A minibinder for a helix-turn-helix domain-containing protein

A glutamate on a loop stood out in the binding site of this helix-turn-helix domain-containing protein, an acidic side chain flanked by nearby alanines and a largely hydrophobic helical surface. Nothing was measured: all structures and effects described here were computed predictions.

The target sequence, possibly a single domain of the protein, was: MNISEKLKAIRTAEGLTQVQLCEIMELSISTLKKVEAGYNDPALATIMKITKHPKFQKYALWLISDTTAPEAGQISPTLSPDGQNNKILSHSDRKTG

The starting binder was: SIPERQEKEVDKILKITKKLSKKPKTKKARRRFRKIAKAARKIARKAYRIIAKASKEKDPDEKEKIESKAELHILVLELLLKKLREVLN

A model of the two together, with the target as the first chain:
């Protein structure tokens, strides 16, 4: 998943429209539309804003590394459900084990 | 230089992580600490590679982009270090 697809996944997981994300991140709507359409990568300044923002910082590790650390509160929008660790369902393992 | 500062910052975070690794009091806290510290070491290795690349880059615009990517990794390391401290409390 490229960086533009990851940004769209974060926005969608948070239930935000493009306009709402632009308001939160102080971005132009035309810039975000081009990024999500795959014409442009997000500027590094935009990625840094996401990493620092209290609403989105939980995705920061995944955004830069494709990995998660639920022990540190670091998740992905598509991999945040339980069971995506070394064991498929870590909460389920506790139940069954 | 910016890469030299960045390298020192990553060194400092890893040194603090190593010092804190002796403090968890329970087996559960030690296990959680080790998992977070493992993620931090992985990001630190990536950061060092990016910092080294920035040190070699001659194009000022490209160098700045690489340095910014390194800074992102340092920010993530700081988030992980914050969580390591929380595990101790």
């Amino acid at each position: 998943m490229n960086i533009s697809e990851k940004l769209k996944a974060i926005r969608t997981a948070e239930g935000l429209t493009q306009v709402q994300l632009c308001e939160i991140m102080e971005l132009s709507i035309s810039t975000l539309k081009k990024v999500e359409a795959g014409y442009n990568d997000p500027a590094l300044a935009t990625i840094m804003k996401i990493t620092k923002h209290p609403k989105f910082q939980k995705y920061a590790l995944w955004l830069i590394s494709d990995t998660t650390a639920p022990e540190a509160g670091q998740i992905s929008p598509t991999l945040s459900p339980d069971g995506q660790n070394n064991k498929i369902l870590s909460h389920s393992d506790r139940k069954t084990g | 230089s910016i890469p030299e500062r960045q390298e020192k910052e990553v060194d400092k975070i890893l040194k603090i992580t190593k010092k804190l690794s002796k403090k968890p009091k329970t087996k559960k806290a030690r296990r959680r600490f080790r998992k977070i510290a493992k993620a931090a070491r992985k990001i630190a290795r990536k950061a060092y590679r990016i910092i080294a690349k920035a040190s070699k880059e001659k194009d000022p615009d490209e160098k700045e982009k690489i340095e910014s990517k390194a800074e992102l990794h340092i920010l993530v390391l700081e988030l992980l270090l914050k969580k390591l401290r929380e595990v101790l409390n």

That glutamate, target E71, met R32, K35 and I36 on the binder's second helix, while the third helix lay against target residues including I47, M48, L61 and I64. Each mutant was made from the running best, initially the starting design, and compared with it.

L80->E replaced a third-helix leucine that only grazed target A72 and Q74. By the model's reckoning, this mutant was a far weaker binder than the running best. It could not be placed reliably on the target, so its contacts were unknown. A charge may have been costly in a partly sheltered position.

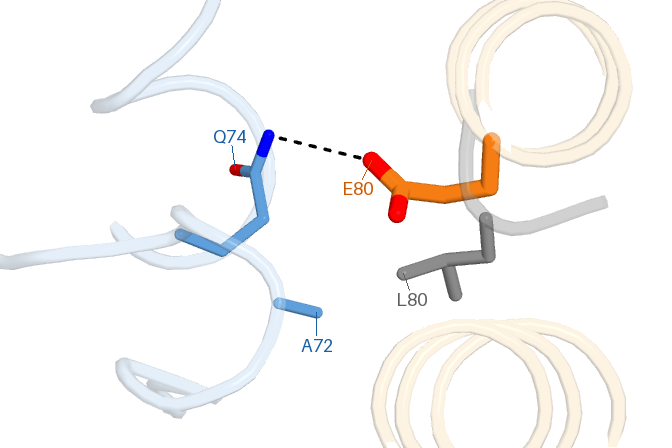
Binder mutation L80->E near target A72 and Q74, with the old side chain gray, the new one orange and target residues blue. The close-ups each come from a single predicted structure, whose polar contacts are dashed; the description keeps to bonds found in a majority of the models.

I36->N changed a second-helix isoleucine that rested against target E71 and A72. Introduced into the running best, it produced a large loss in predicted binding. No dependable arrangement of the complex emerged. The target's loop probably needed a nonpolar surface to lean on, which a small amide would supply poorly.

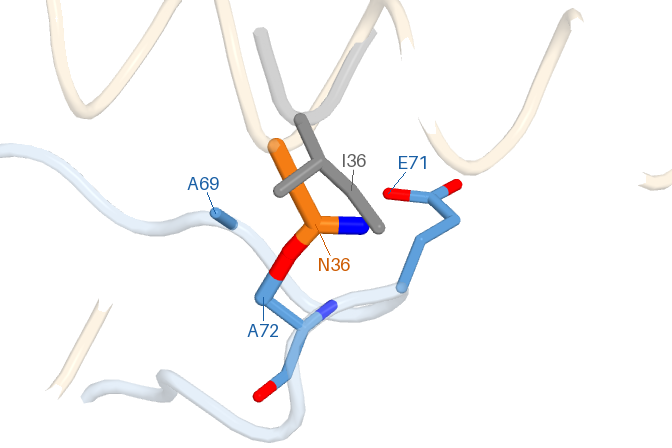
Binder I36->N beside target A69, E71 and A72.

H73->Y exchanged a third-helix histidine lying against target I64 for a larger ring. Our model estimated that it did not appreciably change binding, and H73 stayed. Tyrosine kept the contact and hydrogen-bonded to the backbone of I64, suggesting that one polar ring could stand in for another.

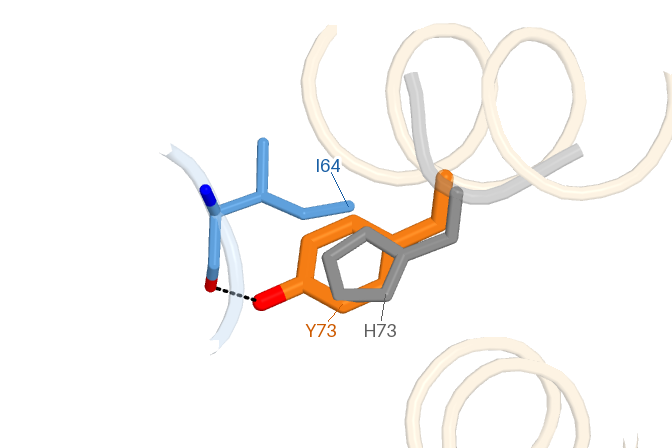
Binder H73->Y beside target I64.

K83->W put tryptophan in place of a third-helix lysine that contacted target A72. The way I read the prediction, this was a large loss for binding. The mutant had no trustworthy position on the target. Perhaps a rigid indole could not fit where the slender, flexible lysine had lain.

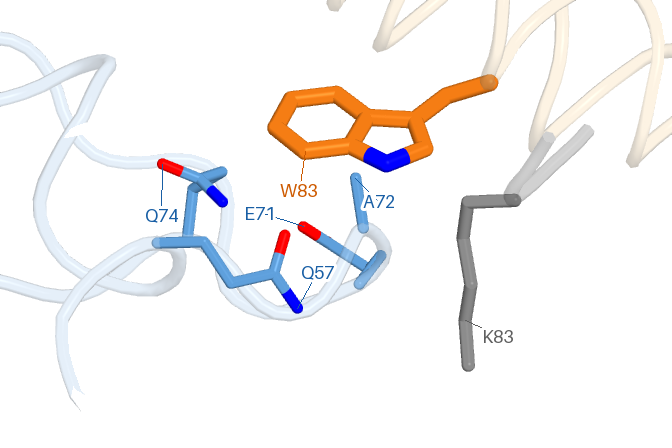
Binder K83->W with target Q57, E71, A72 and Q74.

V76->I added a carbon to a third-helix valine nestled against target A60, L61 and I64. The model judged the mutant a weaker binder than the running best. Isoleucine touched the same residues, but binder R32 lost its hydrogen bond to the backbone of target E71. The new shape may have nudged the binder out of position.

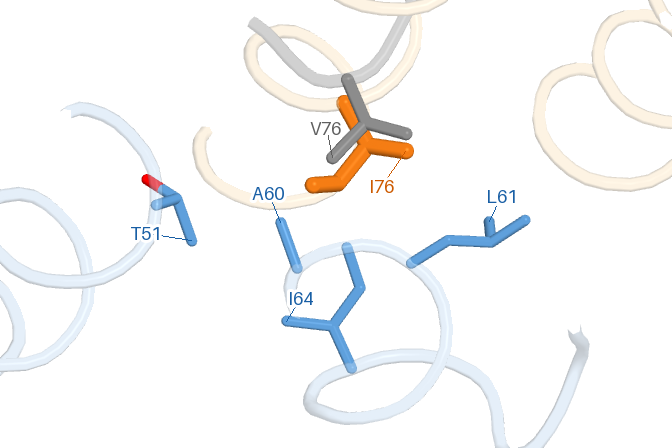
Binder V76->I with target A60, L61 and I64.

L79->H altered a third-helix leucine in light contact with target T51, Q57, A60 and Q74. In the running best, it produced a loss in computed binding. Histidine lay against Q57 and hydrogen-bonded to the backbone of T51. Burying a polar group means stripping away its water, and the new bond may not have repaid that cost.

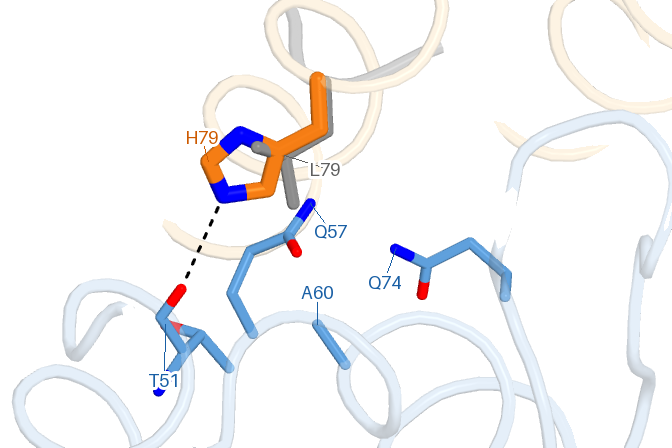
Binder L79->H among target T51, Q57, A60 and Q74.

L80->N placed a neutral amide where the binder's leucine brushed target A72 and Q74. Our model estimated that it greatly diminished binding. Asparagine kept only a faint contact with A72. Since glutamate had also fared badly, the likelier problem was the loss of hydrophobic bulk, which may have supported the binder's own helices. The sparse target contacts did not explain so large an effect.

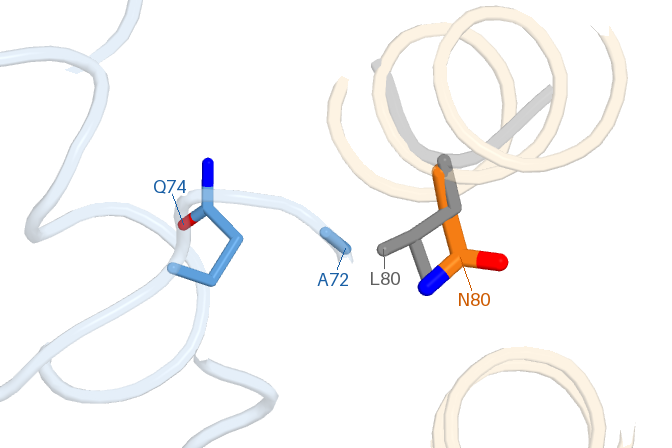
Binder L80->N near target A72 and Q74.

I43->W enlarged a second-helix residue that sat against target L61. As I read the model, it was a large loss for binding. Tryptophan reached target I64 and S65 as well as L61, but the bond from binder R32 to the target E71 backbone disappeared. The ring may have won its extra contacts by propping the surfaces apart.

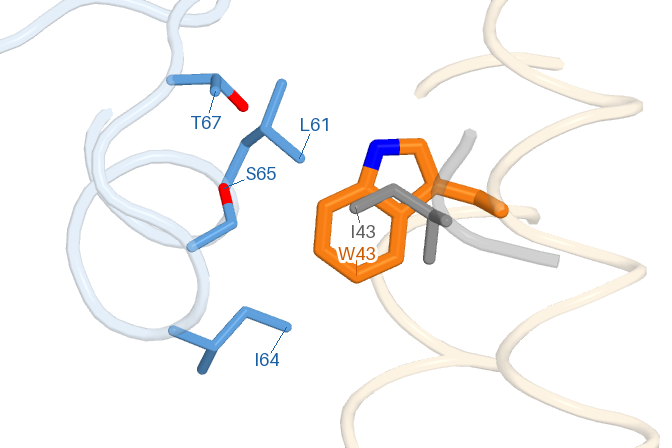
Binder I43->W with target L61, I64, S65 and T67.

A39->V added two methyl groups to a second-helix alanine that scarcely reached target A69. By the model's reckoning, the mutant was a far stronger binder, and it became the running best. Valine now sat snugly against A69. It probably filled a small gap beside the loop, burying nonpolar surface without crowding its neighbors.

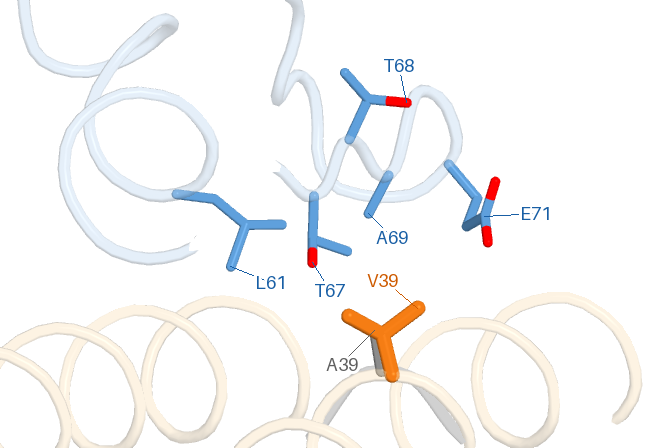
Binder A39->V with target L61, T67, T68, A69 and E71.

S68->N, made with V39 in place, changed a third-helix serine that skimmed target L44. It produced a gain in predicted binding and was carried forward too. Asparagine made fuller contact with L44, and elsewhere binder K46 and H73 gained hydrogen bonds to target S65. A better fit at L44 may have settled the binder where those bonds could form.

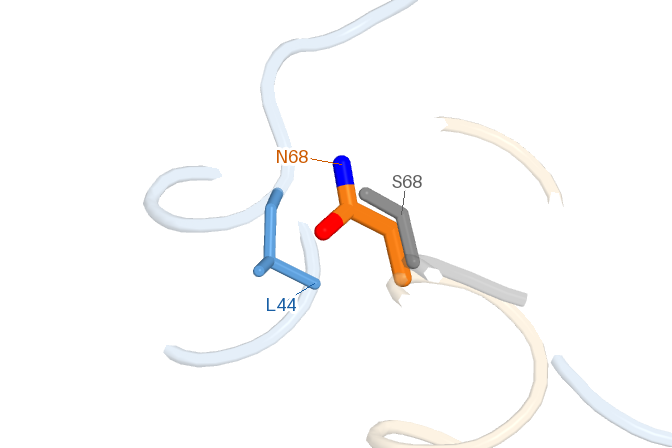
Binder S68->N beside target L44.

V76->L lengthened the binder valine that now touched target L61 and I64. Our model estimated that it left binding about the same, so valine stayed. Leucine added target A60, and nearby binder residues gained contacts, but binder I43 parted from target L61. These shifts may have cancelled. Isoleucine, the same size, had hurt in the earlier design, so shape seemed to matter more than volume.

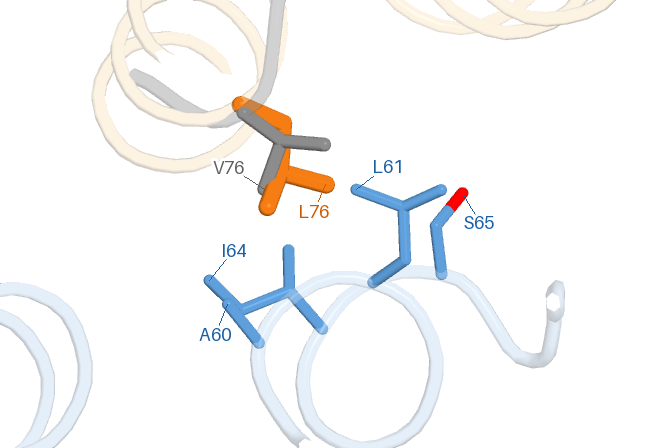
Binder V76->L with target A60, L61, I64 and S65.

H73->M removed the binder histidine that lay against target I64 and now hydrogen-bonded to S65. The way I saw the prediction, it was a loss for binding. Methionine touched both residues but made no such bond, and binder K46 lost bonds to target S65 and T67. Taken with the tolerated tyrosine, this suggested a preference for a ring able to hydrogen-bond.

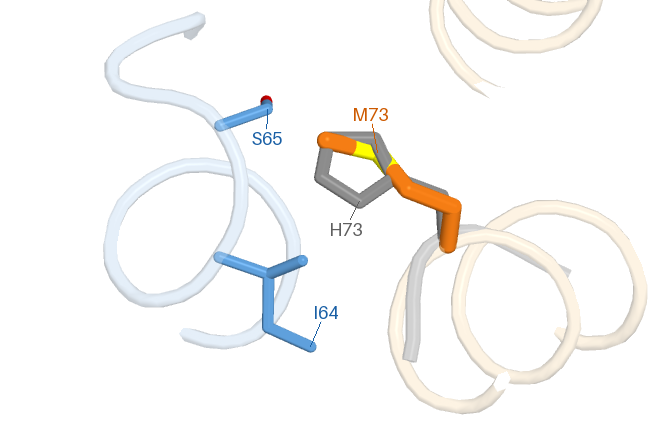
Binder H73->M beside target I64 and S65.

R32->H replaced the second-helix arginine that hydrogen-bonded to the backbone of target E71. The model rated this mutant about as good a binder as the running best, which kept R32. Histidine made the same bond, and binder L75 picked up target K52. The backbone bond apparently mattered more than arginine's length or charge.

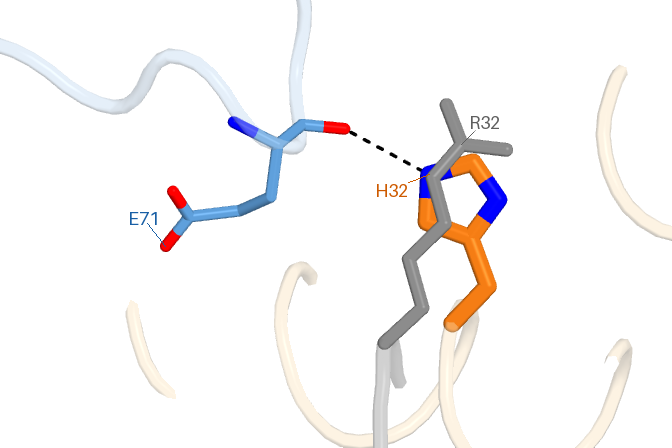
Binder R32->H beside target E71.

L72->V shortened a third-helix leucine that spanned target L44, I47 and I64. Introduced into the running best, it produced a large loss in modelled binding. Valine no longer reached L44, and binder K46 traded its bonds to target S65 and T67 for one to the I64 backbone. Despite new contacts from binder V39 and V76, the interface seemed to have settled poorly around the missing bulk.

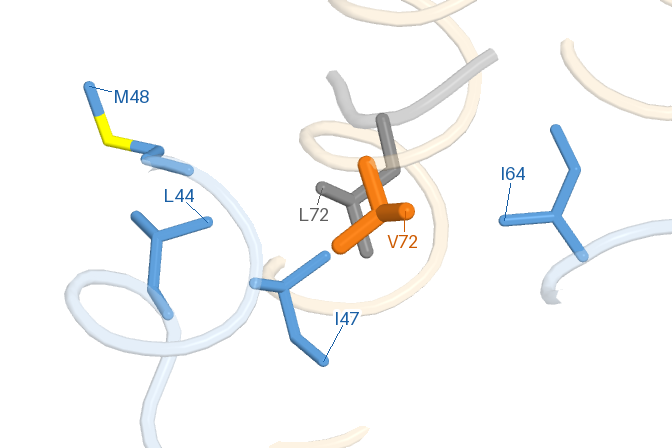
Binder L72->V among target L44, I47, M48 and I64.

I36->E put a carboxylate where the binder's isoleucine met target E71 and A72. Our model estimated that it sharply diminished binding, and gave no reliable placement for the mutant. Repulsion from target E71 may have contributed, but neutral asparagine had also done badly, pointing to lost nonpolar packing as the shared cause.

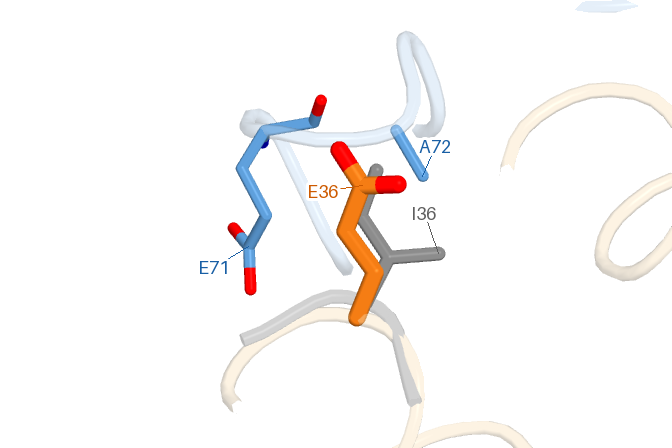
Binder I36->E beside target E71 and A72.

V39->L extended the binder valine that rested on target A69. To my eye, the prediction showed a large loss for binding. Leucine only brushed target L61 and A69, and binder K46 lost its bonds to target S65 and T67, although binder L75 gained target K52. With alanine apparently too small and leucine too long, the space seemed sized for valine.

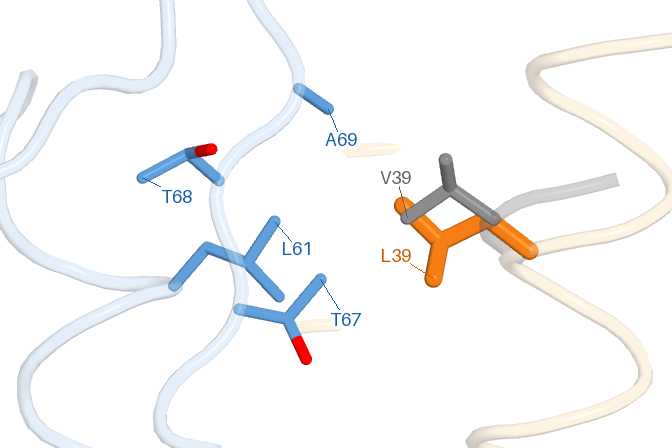
Binder V39->L with target L61, T67, T68 and A69.

N68->Q added a methylene to the binder asparagine lying against target L44. By the model's reckoning, the mutant was a weaker binder than the running best. Glutamine made only glancing contact with L44. Binder K46 lost bonds to target S65 and T67, and binder H73 its bond to S65, which a salt bridge from binder K35 to target E71 evidently did not offset. Asparagine's reach, between those of serine and glutamine, probably suited the spot.

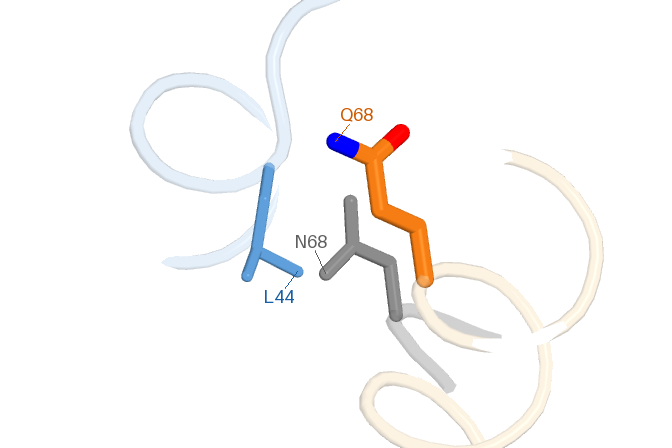
Binder N68->Q beside target L44.

The best design overall was A39->V/S68->N, predicted to bind far better than the start and with a confidently modelled interface. Its sequence was: SIPERQEKEVDKILKITKKLSKKPKTKKARRRFRKIAKVARKIARKAYRIIAKASKEKDPDEKEKIENKAELHILVLELLLKKLREVLN

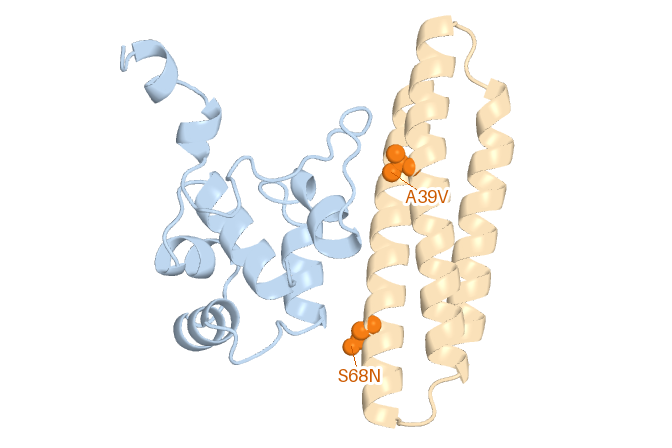
The final complex, with the target pale blue, the binder pale orange and the side chains from A39->V/S68->N as orange spheres.

For this target, the predictions favored closely sized nonpolar side chains on the binder: I36 and V39 against the target's A69 to A72 loop, I43 on target L61, and L72 across target L44, I47 and I64. Binder position 76 accepted valine or leucine, and leucine was preferred to the polar alternatives at 79 and 80 despite light initial contact. Around this core, they favored binder N68 against target L44, a hydrogen-bonding ring at binder position 73, and arginine or histidine at 32 to bond with the target E71 backbone. Binder K46 was never mutated, but loss of its bonds to target S65 and T67 repeatedly accompanied weaker predicted binding. The binder changes they disfavored were polar residues at 36, 79 and 80, tryptophan at 43 or 83, isoleucine at 76, methionine at 73, a shorter side chain at 72, and overshooting the length of V39 or N68.